User: The target is an HPt domain-containing protein from Flavobacteriaceae.

Target sequence: METPNLKVIQQYAQGDAETEKILLDIVIEEFPEEKENYYLHLEAKDSKKTQEAVHKIKHKISILGLEKSYEIANTYEANLLENNFDLQNEFHQILENITSFIASL

Starting nanobody, numbered sequentially along the chain: QVQLQESGGGLVQAGGSLRLSCAASGTTSSIRSMGWYRQAPGKEREFVATINRAGNPAYADSVKGRFTISRDNAKNTVYLQMNSLKPEDTAVYYCAVRVGYDVEDLYWGQGTQVTVSS

Co-folded model of the target and the binder:
């Protein structure tokens, strides 16, 4: 199972601990709302707005160093553009993985 | 263990308005979203509108611009304001609440009849 990590954040912060904290705090603050927005549009089966929500969450997947999960989200986003919900369950596991990581901090 | 109490249905002329209410009670702390589905005779139950805890709504295309969903989190109550009603809106309207993130975590009310006469 791919594990979230701070490597990308640390690279952007270039060794500055305060910058690292600011970047991590942005992820912690924004991800829960992005997750809820995704589920809102999924319930309506609005594949376009669901795709847009997935696209936004991909930025958080990337900054948390989740390379394999990013590729899954890419494929899911492409499926949604064709009104196809394949990989929905895999994407939801990524969301719970990030949720658990944030809770552990 | 969520109990739902619906109200506000009835008979109305085309072009008219109705407001539906649904109060949730019981173990309400886990409610993530509240909404409405409807079922016309001989048809499957279909999504109408939902609103999440933050107050952000989503609507079926068939009701956009005519229906407005809102919620009162302190009362665990959801409202559906239905304007410009059409005979095609005739259905039993069901309150629905979603707990958790599983697609099957919906709780349903008893339904309230909305009839729109031409």
């Amino acid at each position: 199972m791919e594990t979230p990590n701070l490597k990308v954040i640390q690279q952007y912060a270039q060794g500055d601990a305060e910058t690292e904290k600011i970047l991590l705090d942005i992820v912690i603050e924004e991800f829960p709302e992005e997750k809820e927005n995704y589920y809102l549009h999924l319930e309506a089966k609005d594949s376009k707005k669901t795709q847009e929500a997935v696209h936004k969450i991909k930025h958080k997947i990337s900054i948390l160093g989740l390379e394999k999960s990013y590729e899954i989200a890419n494929t899911y986003e492409a499926n949604l553009l064709e009104n196809n919900f394949d990989l929905q369950n895999e994407f939801h596991q990524i969301l719970e993985n990030i949720t658990s990581f944030i809770a552990s901090l | 263990q969520v109990q739902l109490q619906e109200s506000g249905g009835g008979l109305v002329q085309a072009g008219g308005s109705l407001r539906l209410s649904c109060a949730a009670s019981g173990t309400t702390s886990s409610i993530r979203s509240m909404g409405w589905y409807r079922q016309a005779p001989g048809k499957e139950r279909e999504f109408v509108a939902t609103i999440n805890r933050a107050g952000n709504p989503a609507y079926a295309d068939s009701v956009k611009g005519r229906f407005t969903i809102s919620r009162d989190n302190a009362k665990n109550t959801v409202y559906l304001q239905m304007n410009s009603l059409k005979p095609e809106d005739t259905a039993v309207y069901y309150c629905a609440v979603r707990v958790g993130y599983d697609v099957e975590d919906l709780y349903w009310g008893q339904g309230t009849q909305v009839t729109v006469s031409s």

Reply: All structures and outcomes here come from computation, not from experiment.

User: What happens with Arg53Ile and Pro57Ala, both in the nanobody's CDR2?

Reply: The modelled interface improves, and this variant becomes the baseline. Position 53 has no consistent target contact before or after. Pro57 grazes the target's Leu40, while Ala57 grazes both Leu40 and His41. Elsewhere, the binder's framework Tyr37 loses its hydrogen bond to target Glu43. These contacts do not explain the gain, and neither mutation can be credited alone.

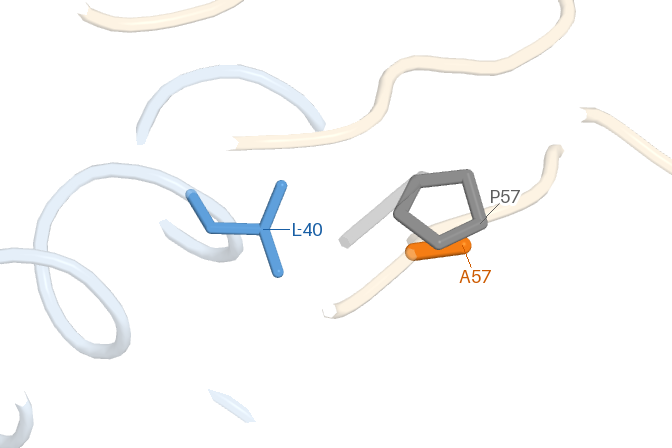
Pro57Ala beside target Leu40, with the old side chain in gray, the new one in orange and the target in blue. In every panel, a dashed line is a polar contact in that particular model; the text goes by what most predictions agree on, which may be fewer bonds.

User: What about Arg32Phe in CDR1 with Ala58Thr in CDR2?

Reply: The calculation strongly disfavors the pair, so the baseline stays. There, Arg32 forms a salt bridge with target Glu36, and Ala58 rests against target Leu40. The variant cannot be placed reliably on the target. Losing the charge pairing or crowding the alanine's site could each be responsible.

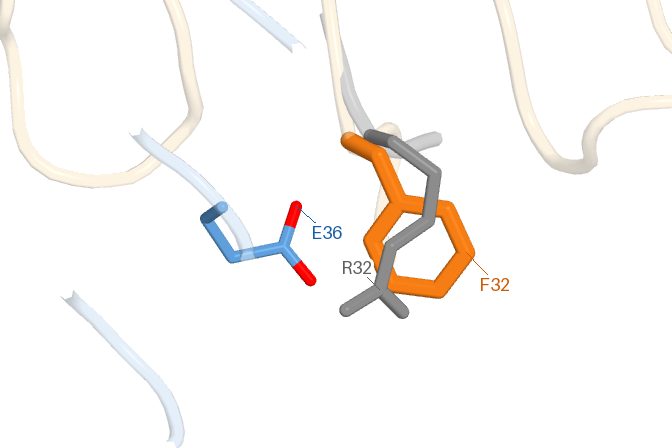
Arg32Phe near target Glu36, with the variant laid onto the baseline's pose.

User: And Gly100Asn with Glu104Asp, in CDR3?

Reply: The modelled interaction gets weaker, and neither is kept. Position 100 makes no lasting contact either way. Glu104 forms a salt bridge with target Lys45 that aspartate, one carbon shorter, does not. The binder's Asp102 also comes close to the like-charged target Glu96. Shorter reach and repulsion are plausible causes, though replacing a flexible glycine may also alter the loop.

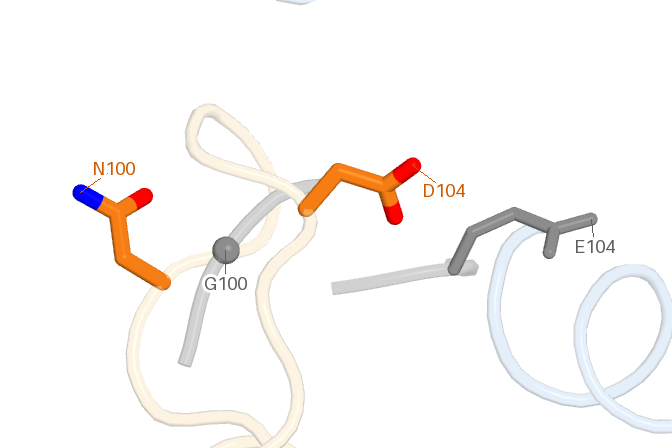
Glu104Asp and Gly100Asn, with the old binder laid onto the new pose.

User: How does Tyr101Phe in CDR3 fare?

Reply: It is predicted to be severely damaging, so tyrosine stays. Tyr101 lies against the target's Lys35, Glu36 and Tyr39 and hydrogen-bonds to Glu36. Phenylalanine retains only the packing against Lys35. Since the two differ by just a hydroxyl, that group probably anchors the ring where it can cover this stretch of helix.

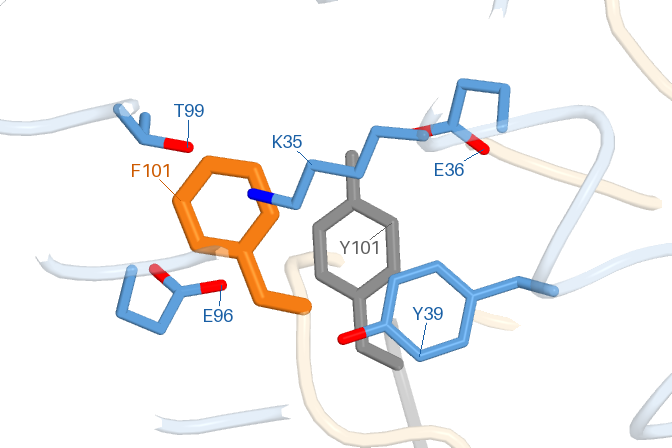
Tyr101Phe with target Lys35, Glu36, Tyr39, Glu96 and Thr99.

User: What does Ser33Asn in CDR1 do alongside Ala58Tyr?

Reply: The modelled interface deteriorates sharply, and both are dropped. In the baseline, Ser33 hydrogen-bonds to target Glu43 and Ala58 sits against target Leu40. No dependable binding arrangement emerges for the variant. Both replacements are larger, which suggests crowding, but their effects cannot be separated.

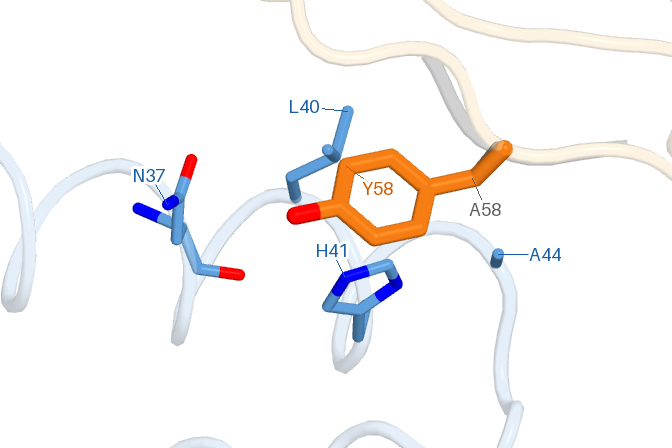
Ala58Tyr, overlaid on the baseline's pose, with target Asn37, Leu40, His41 and Ala44.

User: What about Ala57Val in CDR2?

Reply: It is predicted to be tolerated, with essentially no change. Like alanine, valine only brushes the target's Leu40 and His41, so the added methyl groups seem to find nothing useful to do. The baseline keeps Ala57.

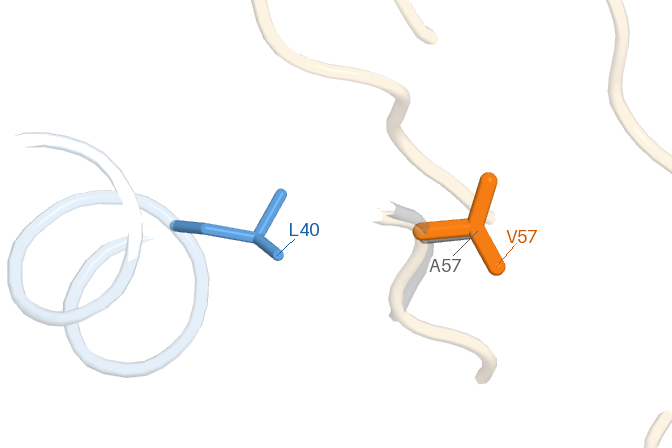
Ala57Val next to target Leu40.

User: And Ser33His together with Thr50Val in CDR2?

Reply: This variant is heavily disfavored by the calculation and is set aside. His33 preserves the hydrogen bond to target Glu43 and adds packing against target Tyr39, while Val50 meets the target's Leu40 and Glu43 as threonine does. However, the binder's Tyr101 loses its packing against target Lys35 and Glu36. Mutations that look harmless locally may therefore disturb how another loop sits.

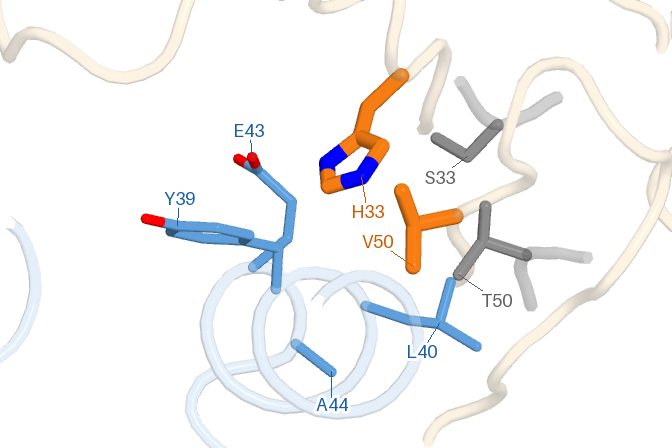
Ser33His and Thr50Val with target Tyr39, Leu40, Glu43 and Ala44.

User: What does Ala58Pro do by itself?

Reply: The modelled interaction gets much weaker, so Ala58 remains. Alanine fits against target Leu40, whereas the proline variant has no trustworthy placement from which to read contacts. Proline restricts the backbone and removes its amide hydrogen. With the threonine and tyrosine variants also faring badly, this site may need a small residue with an ordinary backbone.

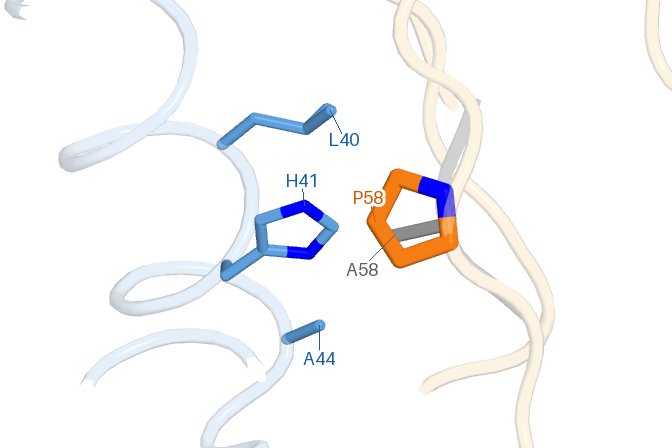
Ala58Pro, superimposed on the baseline's pose, with target Leu40, His41 and Ala44.

User: How about Asp105Leu in CDR3?

Reply: The calculation favors it, and Leu105 joins the baseline. Neither side chain holds a steady contact with the target, so the contacts offer no explanation. Removing a negative charge might help against this glutamate-rich surface, but that is conjecture.

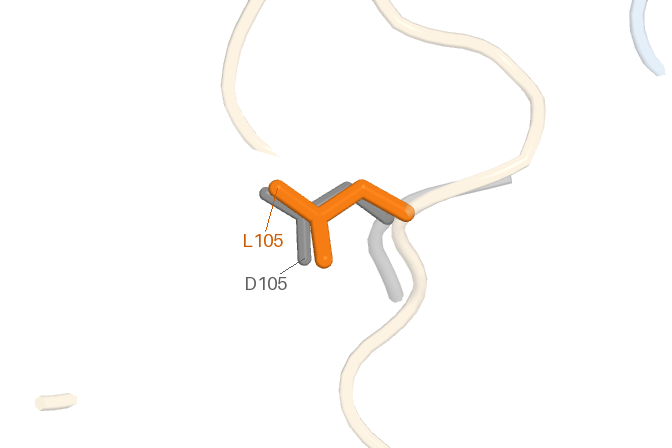
Asp105Leu, with no target residue near enough to be drawn.

User: What comes of Ser33Arg with Leu106Trp in CDR3?

Reply: The combination is predicted to be highly damaging and is not carried forward. In the baseline, Ser33 hydrogen-bonds to target Glu43, which Leu106 touches only lightly. Arginine could in principle pair with that glutamate, yet the variant finds no convincing position on the target. Two bulky replacements around the same target residue may be more than the space allows.

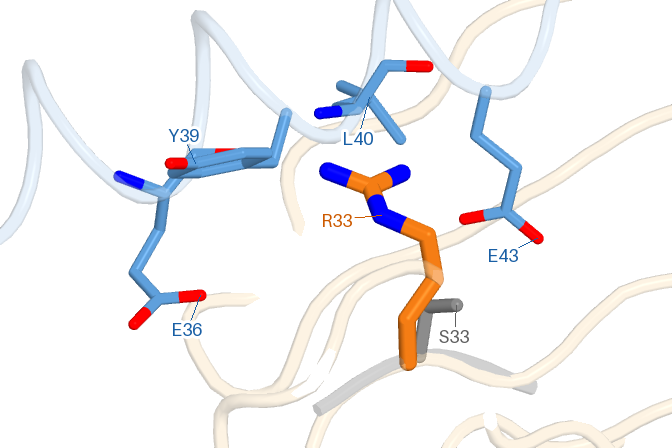
Ser33Arg, laid onto the baseline's pose, with target Glu36, Tyr39, Leu40 and Glu43.

User: And Asn56Arg in CDR2 with Tyr101Val?

Reply: The modelled interface deteriorates greatly, leaving the baseline unchanged. Asn56 hydrogen-bonds to the target's Glu33 and Asn37 and leans on Asn37; arginine instead lies against Glu33 and forms a salt bridge with it. Of the tyrosine's contacts, Val101 keeps only the packing against target Tyr39.

Elsewhere, binder Asn52 loses hydrogen bonds to target Asn37 and the Glu36 backbone, and binder Thr50 trades packing against target Leu40 for a hydrogen bond to Glu43. Binder Arg98 gains contact with target Tyr39, while binder Arg32 nears the like-charged target Lys35. The new salt bridge apparently cannot offset so broad a rearrangement.

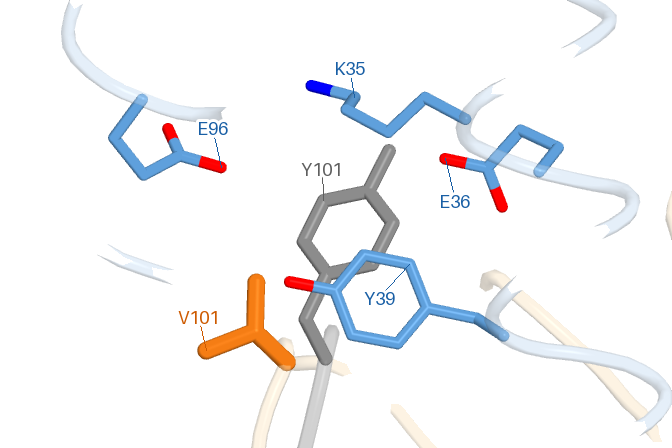
Tyr101Val with target Lys35, Glu36, Tyr39 and Glu96.

User: What is the effect of Thr50Phe alone?

Reply: It is strongly disfavored by the calculation, and Thr50 is retained. Threonine sits against target Leu40 in this baseline, while phenylalanine meets target Glu43 instead. Exchanging a hydrophobic partner for a charged one is probably a poor trade for a large nonpolar ring.

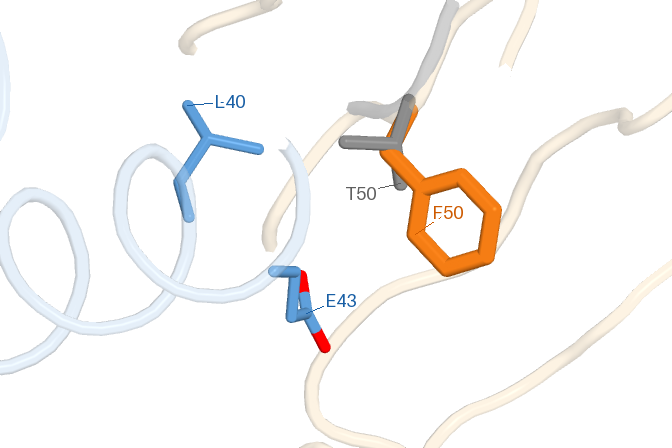
Thr50Phe beside target Leu40 and Glu43.

User: And Ser33Tyr alone?

Reply: The modelled interaction becomes far weaker, so serine stays. Ser33 hydrogen-bonds to target Glu43, but the tyrosine variant's placement is too uncertain to assign contacts. This time position 33 is isolated, and merely having a hydroxyl is not enough. Limited room is the likely reason, consistent with the asparagine, histidine and arginine variants.

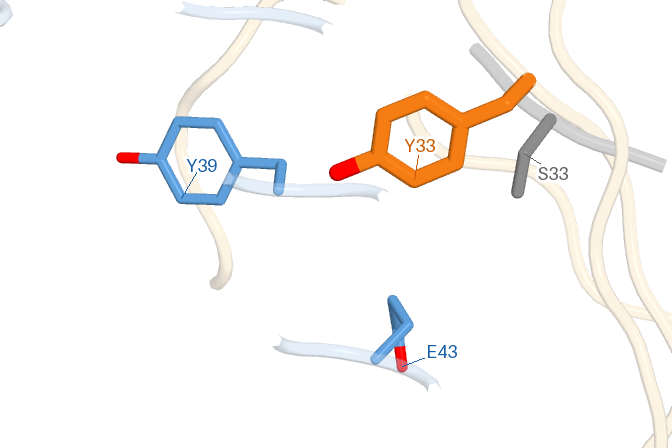
Ser33Tyr with target Tyr39 and Glu43.

User: What happens with Ile53Asp in CDR2?

Reply: The modelled interface deteriorates, and the baseline keeps isoleucine. In the current baseline, Ile53 rests against target Glu36, whereas aspartate makes no stable contact. Binder Asn52 also loses its hydrogen bonds to target Asn37 and the Glu36 backbone, and binder Ala54 comes off target Glu33, although binder Thr50 gains a hydrogen bond to target Glu43. A carboxylate facing these glutamates plausibly pushes the loop away.

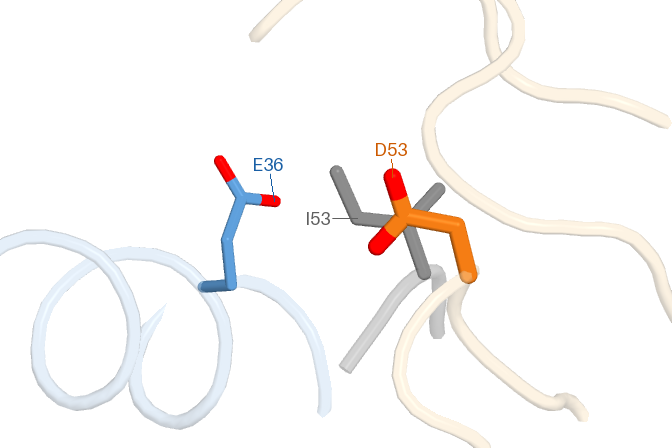
Ile53Asp near target Glu36.

User: What about its neighbor, Ala54Phe?

Reply: This mutation is predicted to be advantageous and enters the baseline. Alanine reaches only target Glu33, while phenylalanine spreads across the target's Pro32, Glu33 and Glu36. Binder Asn52 loses its hydrogen bond to the backbone of target Glu36, but the wider packing seems to outweigh that. Even an acidic patch offers nonpolar surface, here a proline ring and the glutamates' methylene groups.

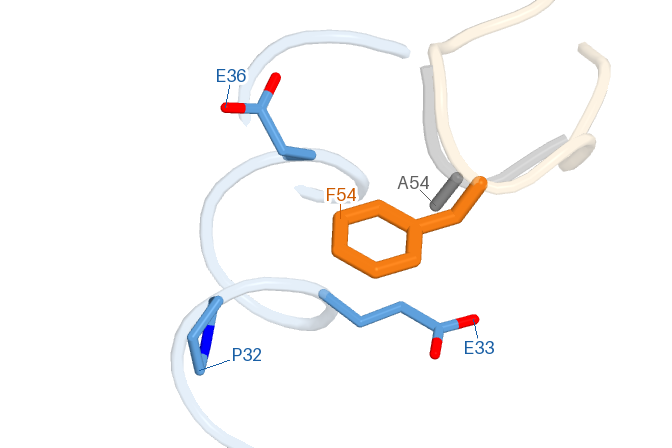
Ala54Phe with target Pro32, Glu33 and Glu36.

User: How do Tyr101Asp and Leu106Ile fare together?

Reply: The calculation disfavors them, and neither is adopted. Asp101 only skims the target's Lys35, Glu36, Tyr39, Glu96 and Thr99, without the tyrosine's packing or hydrogen bond. Ile106 loses leucine's faint contact with target Glu43. Binder Arg32 gains packing against target Glu36, and binder Arg98 gains a salt bridge to Glu36 and packing against target Tyr39. However, binder Val103 leaves target Glu43, and binder Glu104 loses its salt bridge to target Lys45. The arginines appear to compensate only partly for the lost CDR3 contacts.

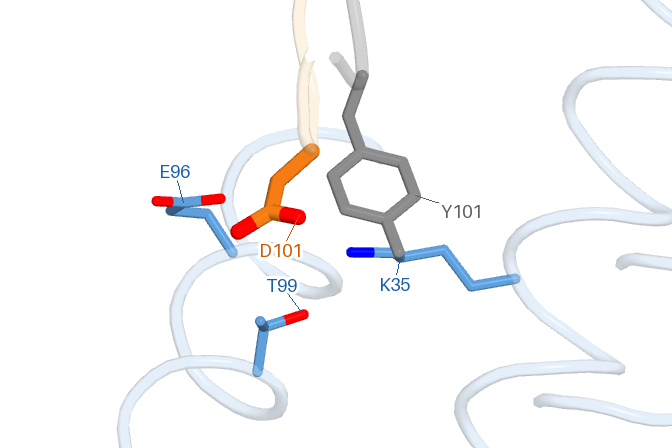
Tyr101Asp with target Lys35, Glu96 and Thr99, the old binder laid onto the new pose.

User: And Arg32Asn with Tyr101Leu?

Reply: The modelled interaction weakens drastically, so the baseline stands. Asn32 hydrogen-bonds to target Glu36 and lies against it, in place of the arginine's salt bridge. Leu101 holds none of the tyrosine's contacts. Binder Thr50 gains a hydrogen bond to target Glu43 and binder Asn52 settles against target Glu36, but binder Ile53 loses its packing there, and binder Glu104 parts from target Lys45. The result fits a need for tyrosine at 101, though the lost positive charge may contribute.

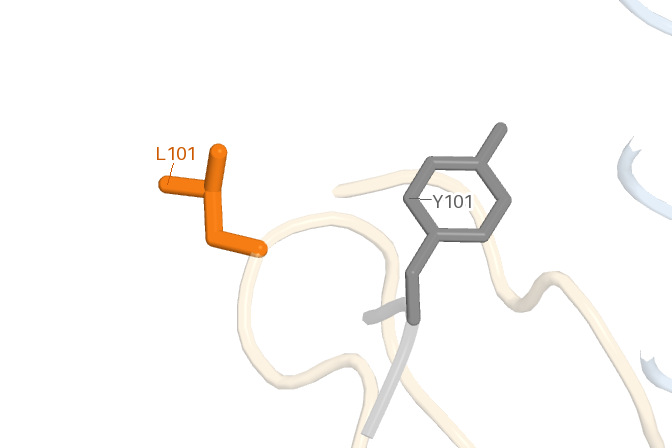
Tyr101Leu, with the old binder superimposed on the new pose.

User: Which design is best overall?

Reply: The one carrying Arg53Ile, Ala54Phe, Pro57Ala and Asp105Leu. Its modelled interface is far better than the starting design's and is predicted with confidence.

Final sequence: QVQLQESGGGLVQAGGSLRLSCAASGTTSSIRSMGWYRQAPGKEREFVATINIFGNAAYADSVKGRFTISRDNAKNTVYLQMNSLKPEDTAVYYCAVRVGYDVELLYWGQGTQVTVSS

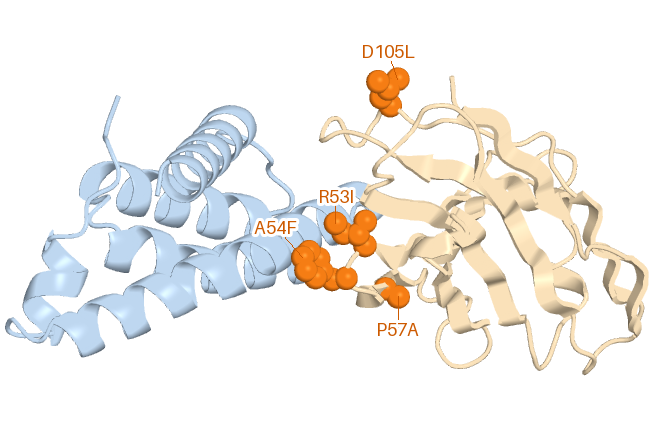
The whole final complex, with the target in pale blue, the binder in pale orange and side chains that differ from the start as orange spheres.

User: What does this target want from a binder?

Reply: The predictions favor a binder that meets this largely helical, glutamate-rich site with positive charges, hydrogen-bond donors and well-fitted packing. The binder's Arg32 and Arg98 pair with target Glu36 and Glu43, respectively, while its Glu104 reaches target Lys45. Binder Asn52 and Asn56 hydrogen-bond to target Asn37, and Asn56 also to target Glu33. At binder position 101 the preference is tyrosine, with both ring and hydroxyl.

Small binder residues are favored around target Leu40 and Glu43, namely Ser33, Thr50 and Ala58. Larger nonpolar ones suit positions 53 and 54, with isoleucine against target Glu36 and phenylalanine over target Pro32, Glu33 and Glu36. Framework Phe47 adds packing against target Ala44, and binder Val103 against target Leu42 and Glu43. Leucine is favored over aspartate at 105 without a direct contact, and 57 accepts alanine or valine.

The predictions argue against bulk at binder positions 33 and 50, proline at 58, aspartate at 53 and replacing Tyr101. Less certainly, because those mutations come in pairs, they also disfavor threonine or tyrosine at 58, shortening Glu104 and replacing Arg32 or Asn56.